# Design review: a minibinder for a bacterial four-helix bundle protein

A phenylalanine marks the binding site on this target, a bacterial four-helix bundle protein. With a nearby tryptophan and valine, it forms a hydrophobic patch bordered by acidic side chains.

Target sequence: MAKITSHTELEVYQKALDAAKRLFRLSKSFPKEETYSLTDQVRRSSRSVCANLAEAWRKRRYEGAFIAKLSDAEGEAAETQVWLEFAVDAGYLHRDEAKPLYLAYDEVIRTLVGMINHADKWVLPGKPTSDAT

Starting binder, 90 residues: MEELIDRVAGIIFPLSEKLKKVVKEEGLKKKKKMGNLNQAKKFKLMKFIARGGLKVAKENPVDRKRKPSPEEDKRIKKQIYEQFKKEAKK

In silico complex, binder last:
């Protein structure tokens, strides 16, 4: 794309959304006992990656706010990997089922780190309208 | 359970064995205080480890492409200890 006008056009967003959808489908087989624990947490964290990316895109007038929301997204991606490890340990997923999602979140994390390290290239020119934290 | 804590610590700090070890040690300390773990307590332990460790990792964004320097490890280790102390009070 020559110009990105929406967060939905970001490759990292598309990868995070795809991973969240795949995780939702896998989590349907988790025991009902986990509905308000593991299942809730893994769905929340995986979706939060997407939400934080959308928010980062909207806050890119402020480099600090942009970095903060990208860092939040990175943390949620790592948290999703934690819940995948828990699911494997509990026997809810085989490691071969979990591995593609681990790798997807590794890729998301690497991309977010790259964006954070080059945040000046993403920030909109001009005066900030307000501080955001 | 020790293997799970180890893998989780590696997710939080993938490139520093020193920082991974500190997170692992804090997780094992909490596990000991919790006593026998059923599945619900294992989940609470994982929340404790994730919240404590990932907050520090977020506040100290070392490039996941390189190991932290010894000086960075020392500084971040202190923050890990402090953060887990706060999490233990919840």
């Amino acid at each position: 794309m020559a110009k990105i006008t929406s967060h939905t056009e970001l490759e990292v967003y598309q990868k995070a959304l795809d991973a969240a959808k795949r995780l939702f489908r896998l989590s349907k087989s988790f025991p009902k006992e986990e509905t308000y624990s593991l299942t809730d947490q893994v769905r929340r964290s995986s979706r939060s990656v997407c939400a934080n990316l959308a928010e980062a895109w909207r806050k890119r007038r402020y480099e600090g706010a942009f970095i903060a929301k990208l860092s939040d997204a990175e943390g949620e991606a790592a948290e999703t990997q934690v819940w995948l490890e828990f699911a494997v340990d509990a026997g809810y997923l085989h490691r071969d089922e979990a591995k593609p999602l681990y790798l997807a979140y590794d890729e998301v994390i690497r991309t977010l780190v790259g964006m954070i390290n080059h945040a000046d290239k993403w920030v909109l020119p001009g005066k900030p309208t307000s501080d955001a934290t | 359970m020790e293997e799970l804590i180890d893998r989780v610590a590696g997710i939080i700090f993938p490139l520093s064995e020193k920082l991974k070890k500190v997170v692992k040690e804090e997780g094992l300390k909490k596990k000991k205080k919790m006593g026998n773990l059923n599945q619900a307590k294992k989940f609470k332990l994982m929340k404790f480890i994730a919240r404590g460790g990932l907050k520090v990792a977020k506040e100290n964004p070392v490039d996941r492409k390189r190991k932290p320097s010894p000086e960075e490890d020392k500084r971040i280790k202190k923050q890990i200890y402090e953060q887990f102390k706060k999490e233990a009070k919840k």

All structures and binding effects described here are computed predictions, and none has been measured.

In the starting model, the binder's helix 1 lays L4, R7, V8 and I11 along the target helix bearing A78, V82, E85 and F86. Binder helix 3 gathers K42, F43, M46 and K47 around target W83 and F86. Each variant is made from the working design, the best so far, beginning with this sequence.

## 1. L4F

Scoring of L4F against the target places its predicted binding far below that of the working design. Binder L4, on helix 1, rests against target E85, F86 and D89. Phenylalanine keeps the position hydrophobic, but the variant cannot be placed reliably on the target. Its rigid ring may fit poorly in a space that suits leucine.

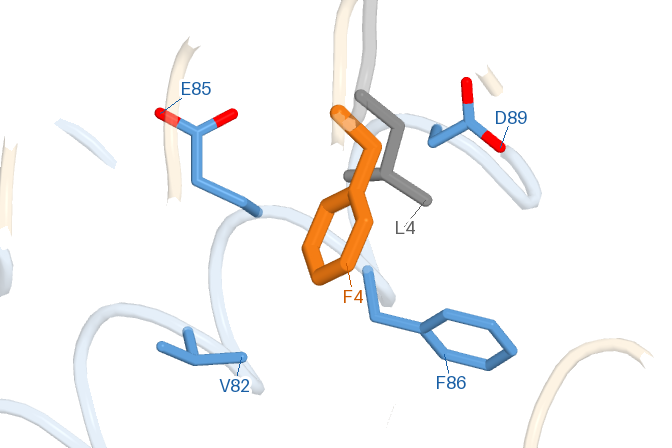
L4F laid onto the earlier design's pose, with the old side chain gray, the new one orange and target V82, E85, F86 and D89 blue. Throughout, dashed lines are the polar contacts of just the one model drawn; the description keeps to bonds found in a majority of the models.

## 2. A50E

Versus the working design, A50E is predicted to bind far worse. Binder A50, on helix 3, only grazes target V82, and with glutamate there the model finds no dependable binding arrangement. A likely reason is that the edit pushes a longer, charged side chain against a nonpolar surface, where it would shed water without gaining a partner.

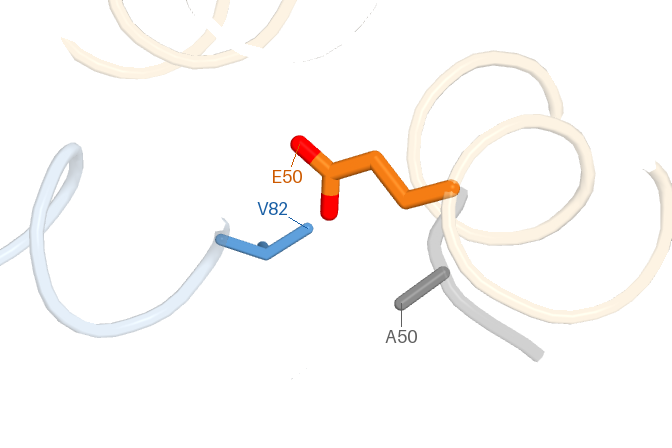
A50E overlaid on the earlier design's pose, beside target V82.

## 3. L4Y

The L4Y variant is built from the working design and is modelled as much the weaker binder. Leucine's contacts with target E85, F86 and D89 give way to an uncertain docking. Tyrosine's hydroxyl could in principle hydrogen-bond to either acid, but it brings no rescue relative to phenylalanine, which again suggests a mismatch of shape.

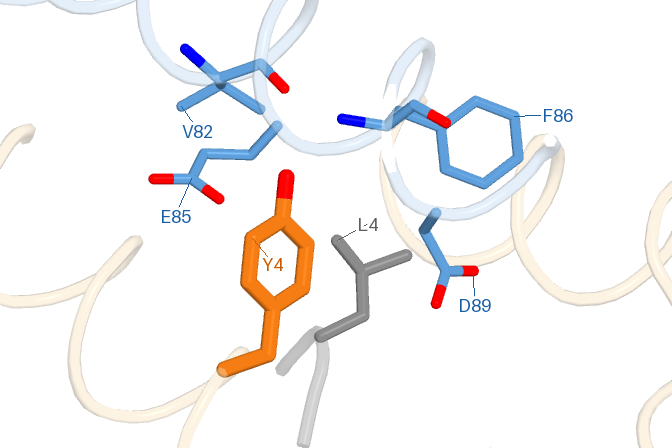
L4Y with target V82, E85, F86 and D89.

## 4. L4M

Set against the working design, L4M shows far inferior predicted binding. Methionine is flexible and close to leucine in volume, yet it yields no trustworthy fit against target E85, F86 and D89. Bulk alone therefore seems insufficient to explain the results at binder position 4, and leucine's forked tip may be what matters.

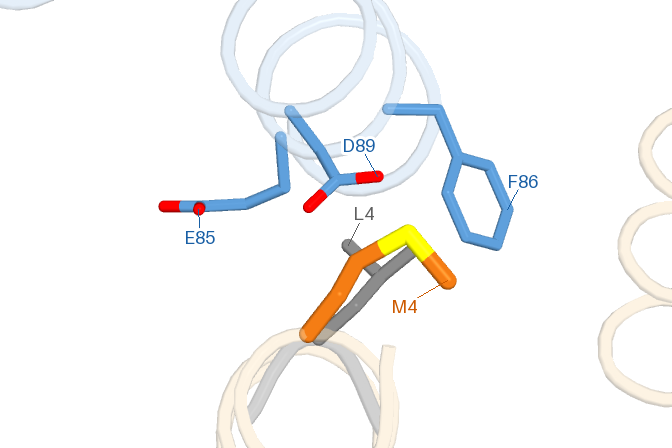
L4M next to target E85, F86 and D89.

## 5. K42D and K58R

The prediction for K42D with K58R falls far below the working design. On binder helix 3, K42 lies against target F86, while K58 meets S71 and forms a salt bridge with D72. The variant has no well-defined placement. Aspartate shortens the side chain beside F86 and adds negative charge near an acidic surface, whereas arginine preserves the charge at 58. That makes K42D the likelier culprit, though the pair does not isolate it.

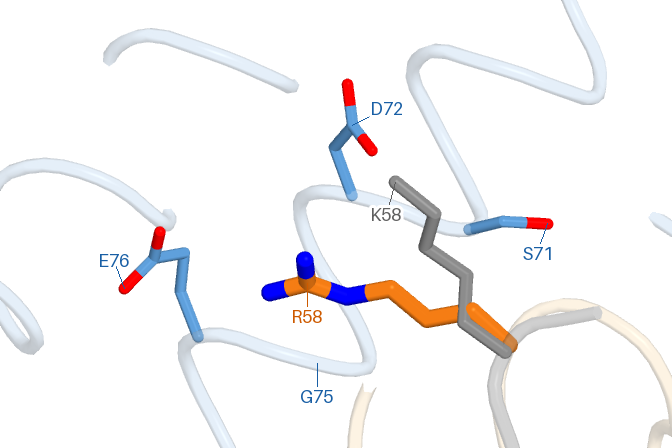
K58R on the earlier design's pose, with target S71, D72, G75 and E76.

## 6. L4Y and R64F

Compared with the working design, L4Y with R64F is expected to bind far worse. Binder R64, in a loop, pairs with target E74 and leans on I109. Phenylalanine could suit I109 but cannot keep the salt bridge, and no credible complex emerges. L4Y is already very damaging alone, so little can be learned here about position 64.

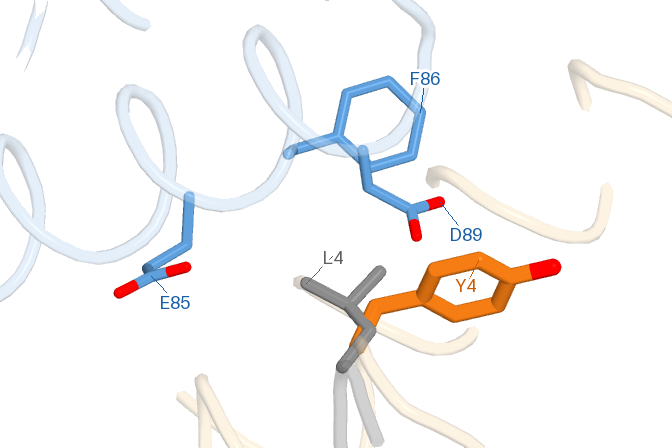
L4Y superimposed on the earlier design's pose, near target E85, F86 and D89.

## 7. K47Y and R64V

Built from the working design, the K47Y and R64V variant is by far the weaker binder in the prediction. Binder K47, on helix 3, contacts target W83, whose ring is a natural partner for lysine's methylene chain and positive charge. With both edits, the binder's position becomes uncertain. Losing that pairing, or the bridge from binder R64 to target E74, could each contribute.

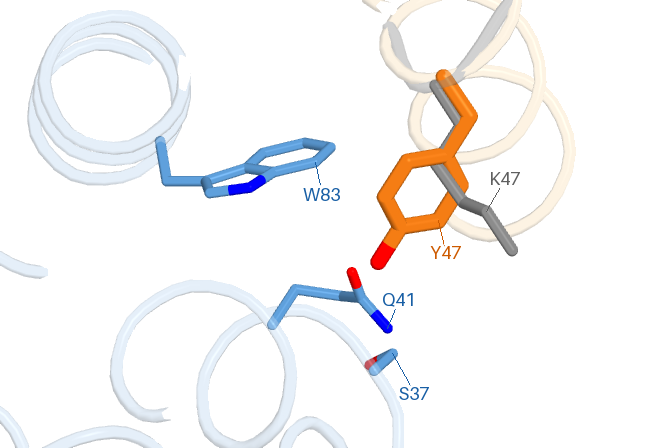
K47Y on the earlier design's pose, with target S37, Q41 and W83.

## 8. M46S

When M46S is set against the working design, its computed binding is far inferior. Binder M46, on helix 3, spans target W83 and F86 at the heart of the patch. The serine variant does not dock convincingly, probably because a short, polar side chain leaves those rings poorly covered.

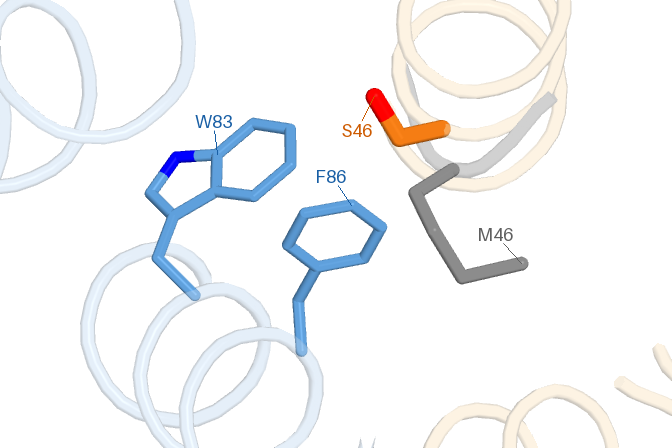
M46S laid onto the earlier design's pose, beside target W83 and F86.

## 9. K42M and K47M

Modelling K42M with K47M places the variant far below the working design. The binder's lysines flank the aromatic patch, K42 against target F86 and K47 against W83. Methionines offer similar reach without charge, but give no reliable complex. Positive charge may be useful at the edge of this acidic site, although the share of each edit is unresolved.

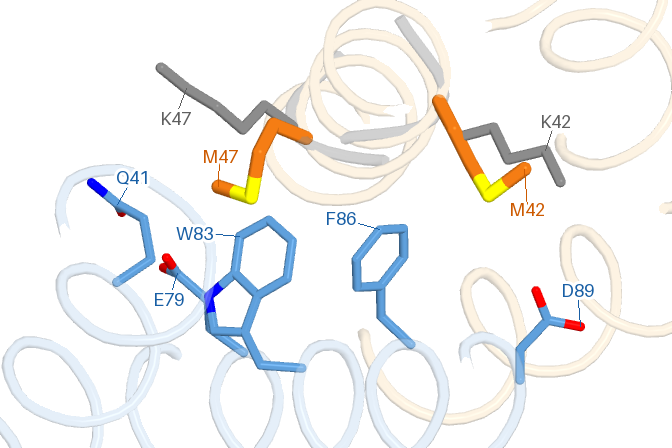
K47M and K42M on the earlier design's pose, with target Q41, E79, W83, F86 and D89.

## 10. L4I and F43M

Versus the working design, L4I with F43M is predicted to bind much more weakly. Binder F43, on helix 3, nestles between target S37, L38 and Q41 on one side and W83 and F86 on the other. Methionine lacks its broad, flat face, and isoleucine moves the branch at position 4 toward the backbone. Either change could explain why the model cannot settle on a binding mode.

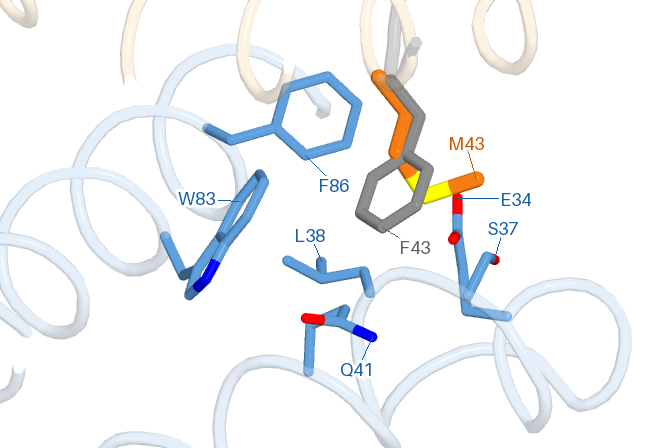
F43M on the earlier design's pose, among target E34, S37, L38, Q41, W83 and F86.

## 11. K42A and Y81R

The variant carrying K42A and Y81R is modelled as a far weaker binder than the working design. Its placement on the target is doubtful. Alanine removes most of the side chain that meets target F86. Binder Y81, on helix 4, has no consistent contact with the target, so any effect of arginine there may act through the binder's own fold.

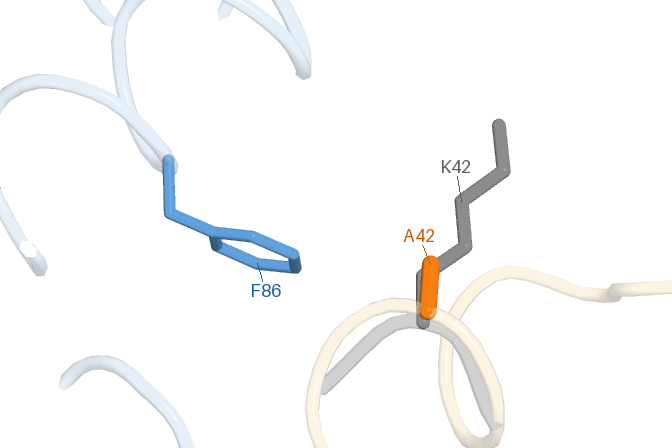
K42A overlaid on the earlier design's pose, beside target F86.

## 12. F43D and L54M

Set against the working design, F43D with L54M has far inferior predicted binding. Aspartate puts a small, charged group where the binder's ring meets target L38, W83 and F86, and no dependable interface results. That exchange looks harsher than substituting methionine for binder L54, which touches target E79 from helix 3, but their effects cannot be separated.

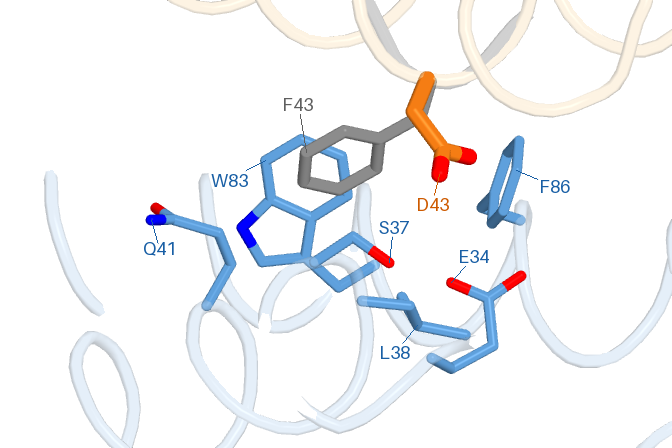
F43D on the earlier design's pose, with target E34, S37, L38, Q41, W83 and F86.

## 13. I11V and D63R

Scoring of I11V with D63R puts predicted binding far below that of the working design. Binder I11, on helix 1, fits against target A78, Q81 and V82, while the loop residue D63 only brushes target V113. The variant's docking is unresolved. Valine may underfill the space at 11, or the charge reversal may disturb a loop already rich in basic residues.

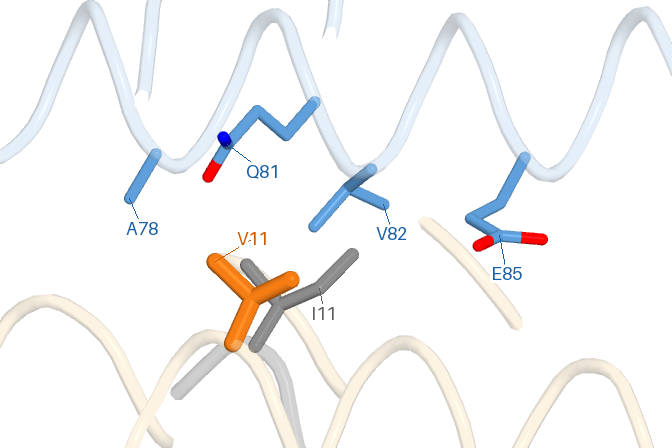
I11V on the earlier design's pose, near target A78, Q81, V82 and E85.

## 14. K31E and R51K

Versus the working design, K31E with R51K is predicted to bind far better. Neither binder position, 31 on helix 2 or 51 on helix 3, holds a steady contact with the target before or after, and binder K47 loses its contact with target W83. The contacts do not explain the gain. A glutamate in this lysine-rich stretch might steady the binder's fold, but neither edit can be credited alone. Both are carried into the new working design.

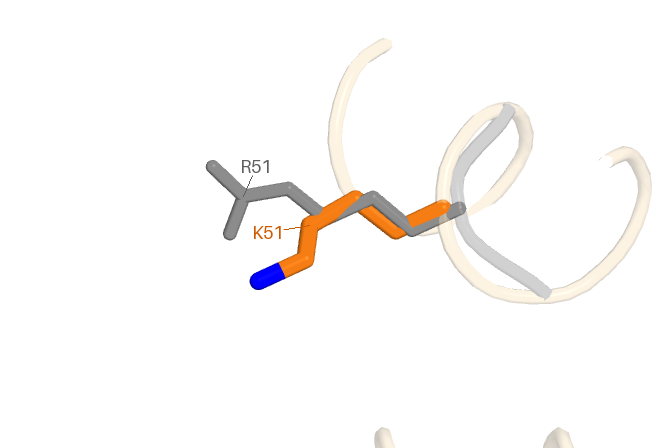
R51K, with no target residue close enough to be drawn.

## 15. K42M

The K42M variant is built from the updated working design and is predicted to be much the weaker binder. Methionine still lies against target F86, but binder F43 loses its contact with that ring. Elsewhere, binder R7 gains a salt bridge to target E85 and binder K58 gains contact with target D72, without making up the loss. Touching F86 is evidently not enough: lysine may supply useful charge or help keep F43 seated. This also fits the paired variants that put aspartate, methionine or alanine here.

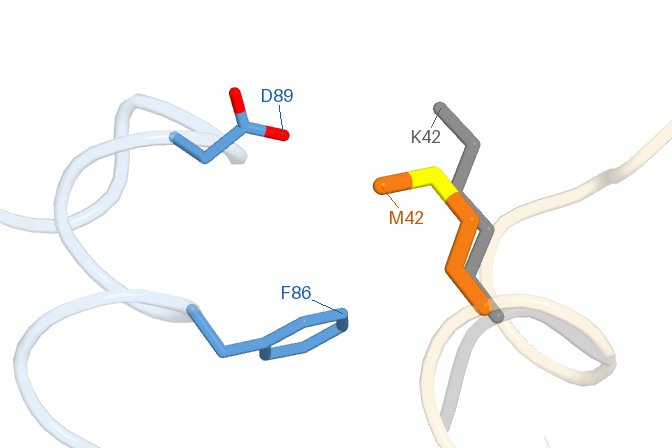
K42M with target F86 and D89.

## 16. Q39L

When Q39L is set against the working design, its modelled binding is far inferior. Binder Q39, on helix 3, makes only glancing contact with target E34, F86, A90 and Y92, yet the leucine variant cannot be positioned with confidence. Such light contacts do not readily explain so large a loss, though an amide may suit this partly polar rim better than a hydrocarbon.

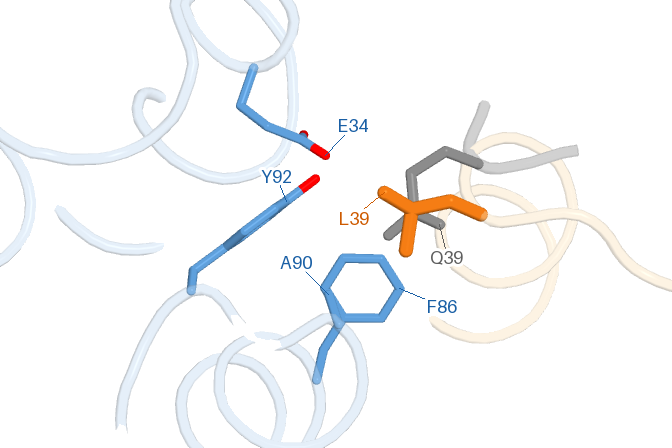
Q39L among target E34, F86, A90 and Y92.

## 17. R7F and I11M

The prediction for R7F with I11M lands far below the working design. On binder helix 1, R7 lies along target E85, near the like-charged R95, and I11 now reaches target Y102 as well as A78, Q81 and V82. Phenylalanine would remove any repulsion from R95 but also the attraction to E85, while methionine gives up isoleucine's compact branching. Either could underlie the lack of a convincing complex.

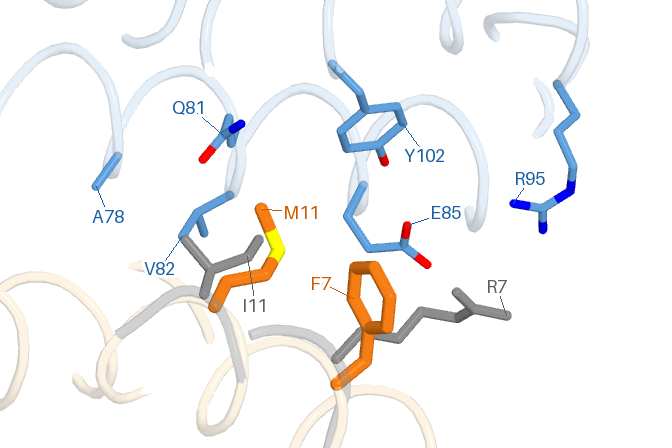
I11M and R7F with target A78, Q81, V82, E85, R95 and Y102.

## 18. K65A

Compared with the working design, K65A is expected to bind better. This binder loop position skims target V113 and N117 as either lysine or alanine. The contacts change elsewhere: binder K47 regains target W83, and binder R64 loses a contact with target V113. Trimming the lysine may let the binder sit more favorably on the aromatic patch, though the link is indirect. K65A joins the working design.

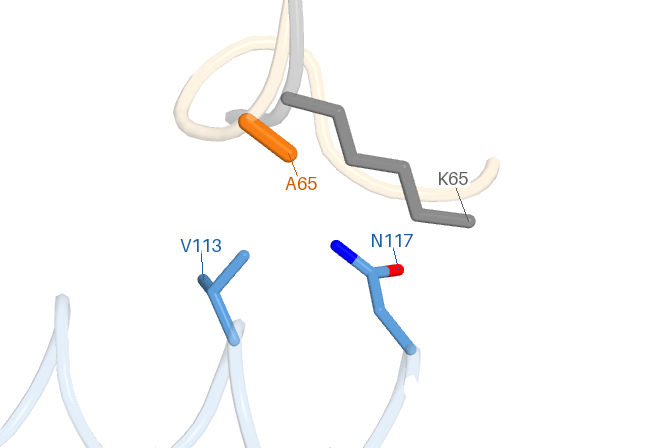
K65A beside target V113 and N117.

## 19. L4V

Built from that working design, L4V is the weaker binder in the prediction. Valine keeps contact with target D89 but no longer meets E85 or F86, which suggests that position 4 needs leucine's reach as well as its shape. The loss is milder than for the other edits here, but those were made in the starting design, so valine is not necessarily the better substitute. L4 stays.

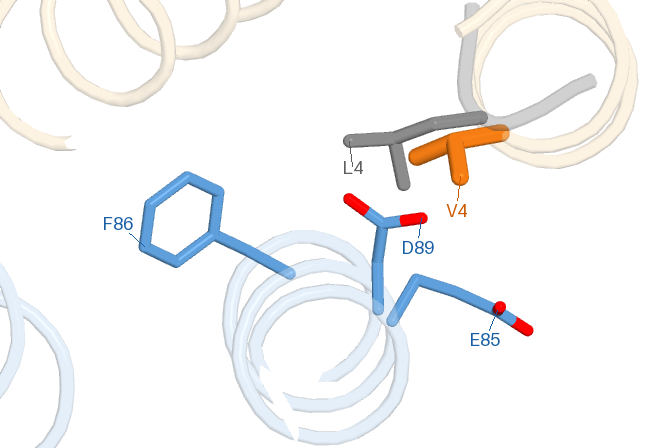
L4V with target E85, F86 and D89.

## The resulting design

The best design overall carries K31E, R51K and K65A. It is predicted to bind far better than the starting design, and its interface is modelled with confidence.

Final sequence: MEELIDRVAGIIFPLSEKLKKVVKEEGLKKEKKMGNLNQAKKFKLMKFIAKGGLKVAKENPVDRARKPSPEEDKRIKKQIYEQFKKEAKK

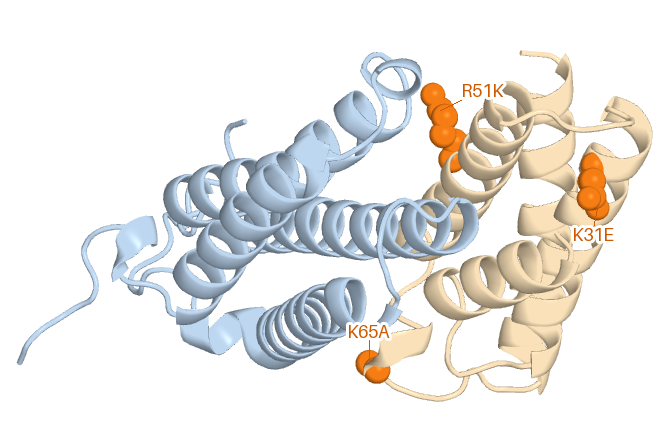
The whole final complex, with the target pale blue, the binder pale orange and the side chains that differ from the start as orange spheres.

## What this target wants from a binder

The predictions favor a closely fitted hydrophobic cover for target V82, W83 and F86. On binder helix 3, that means an aromatic ring at 43, a long nonpolar side chain at 46, a small one at 50 against target V82, and leucine at 54 against target A78 and E79. On helix 1, it means leucine at 4, with branched hydrophobic residues at 8 and 11. Single edits support the choices at 4, 46 and 50. Positions 11, 43 and 54 were changed only alongside other edits, and 8 is untested.

Around that core, the models favor long polar side chains: lysine at binder position 42 beside target F86, glutamine at 39 and, less certainly, lysine at 47 and arginine at 7. They disfavor aromatic residues, methionine or valine at 4, serine at 46, glutamate at 50, and hydrophobic replacements at 39 or 42. The predicted gains all come from variants edited at positions with little or no target contact, which argues for preserving the central interface and exploring the residues around it.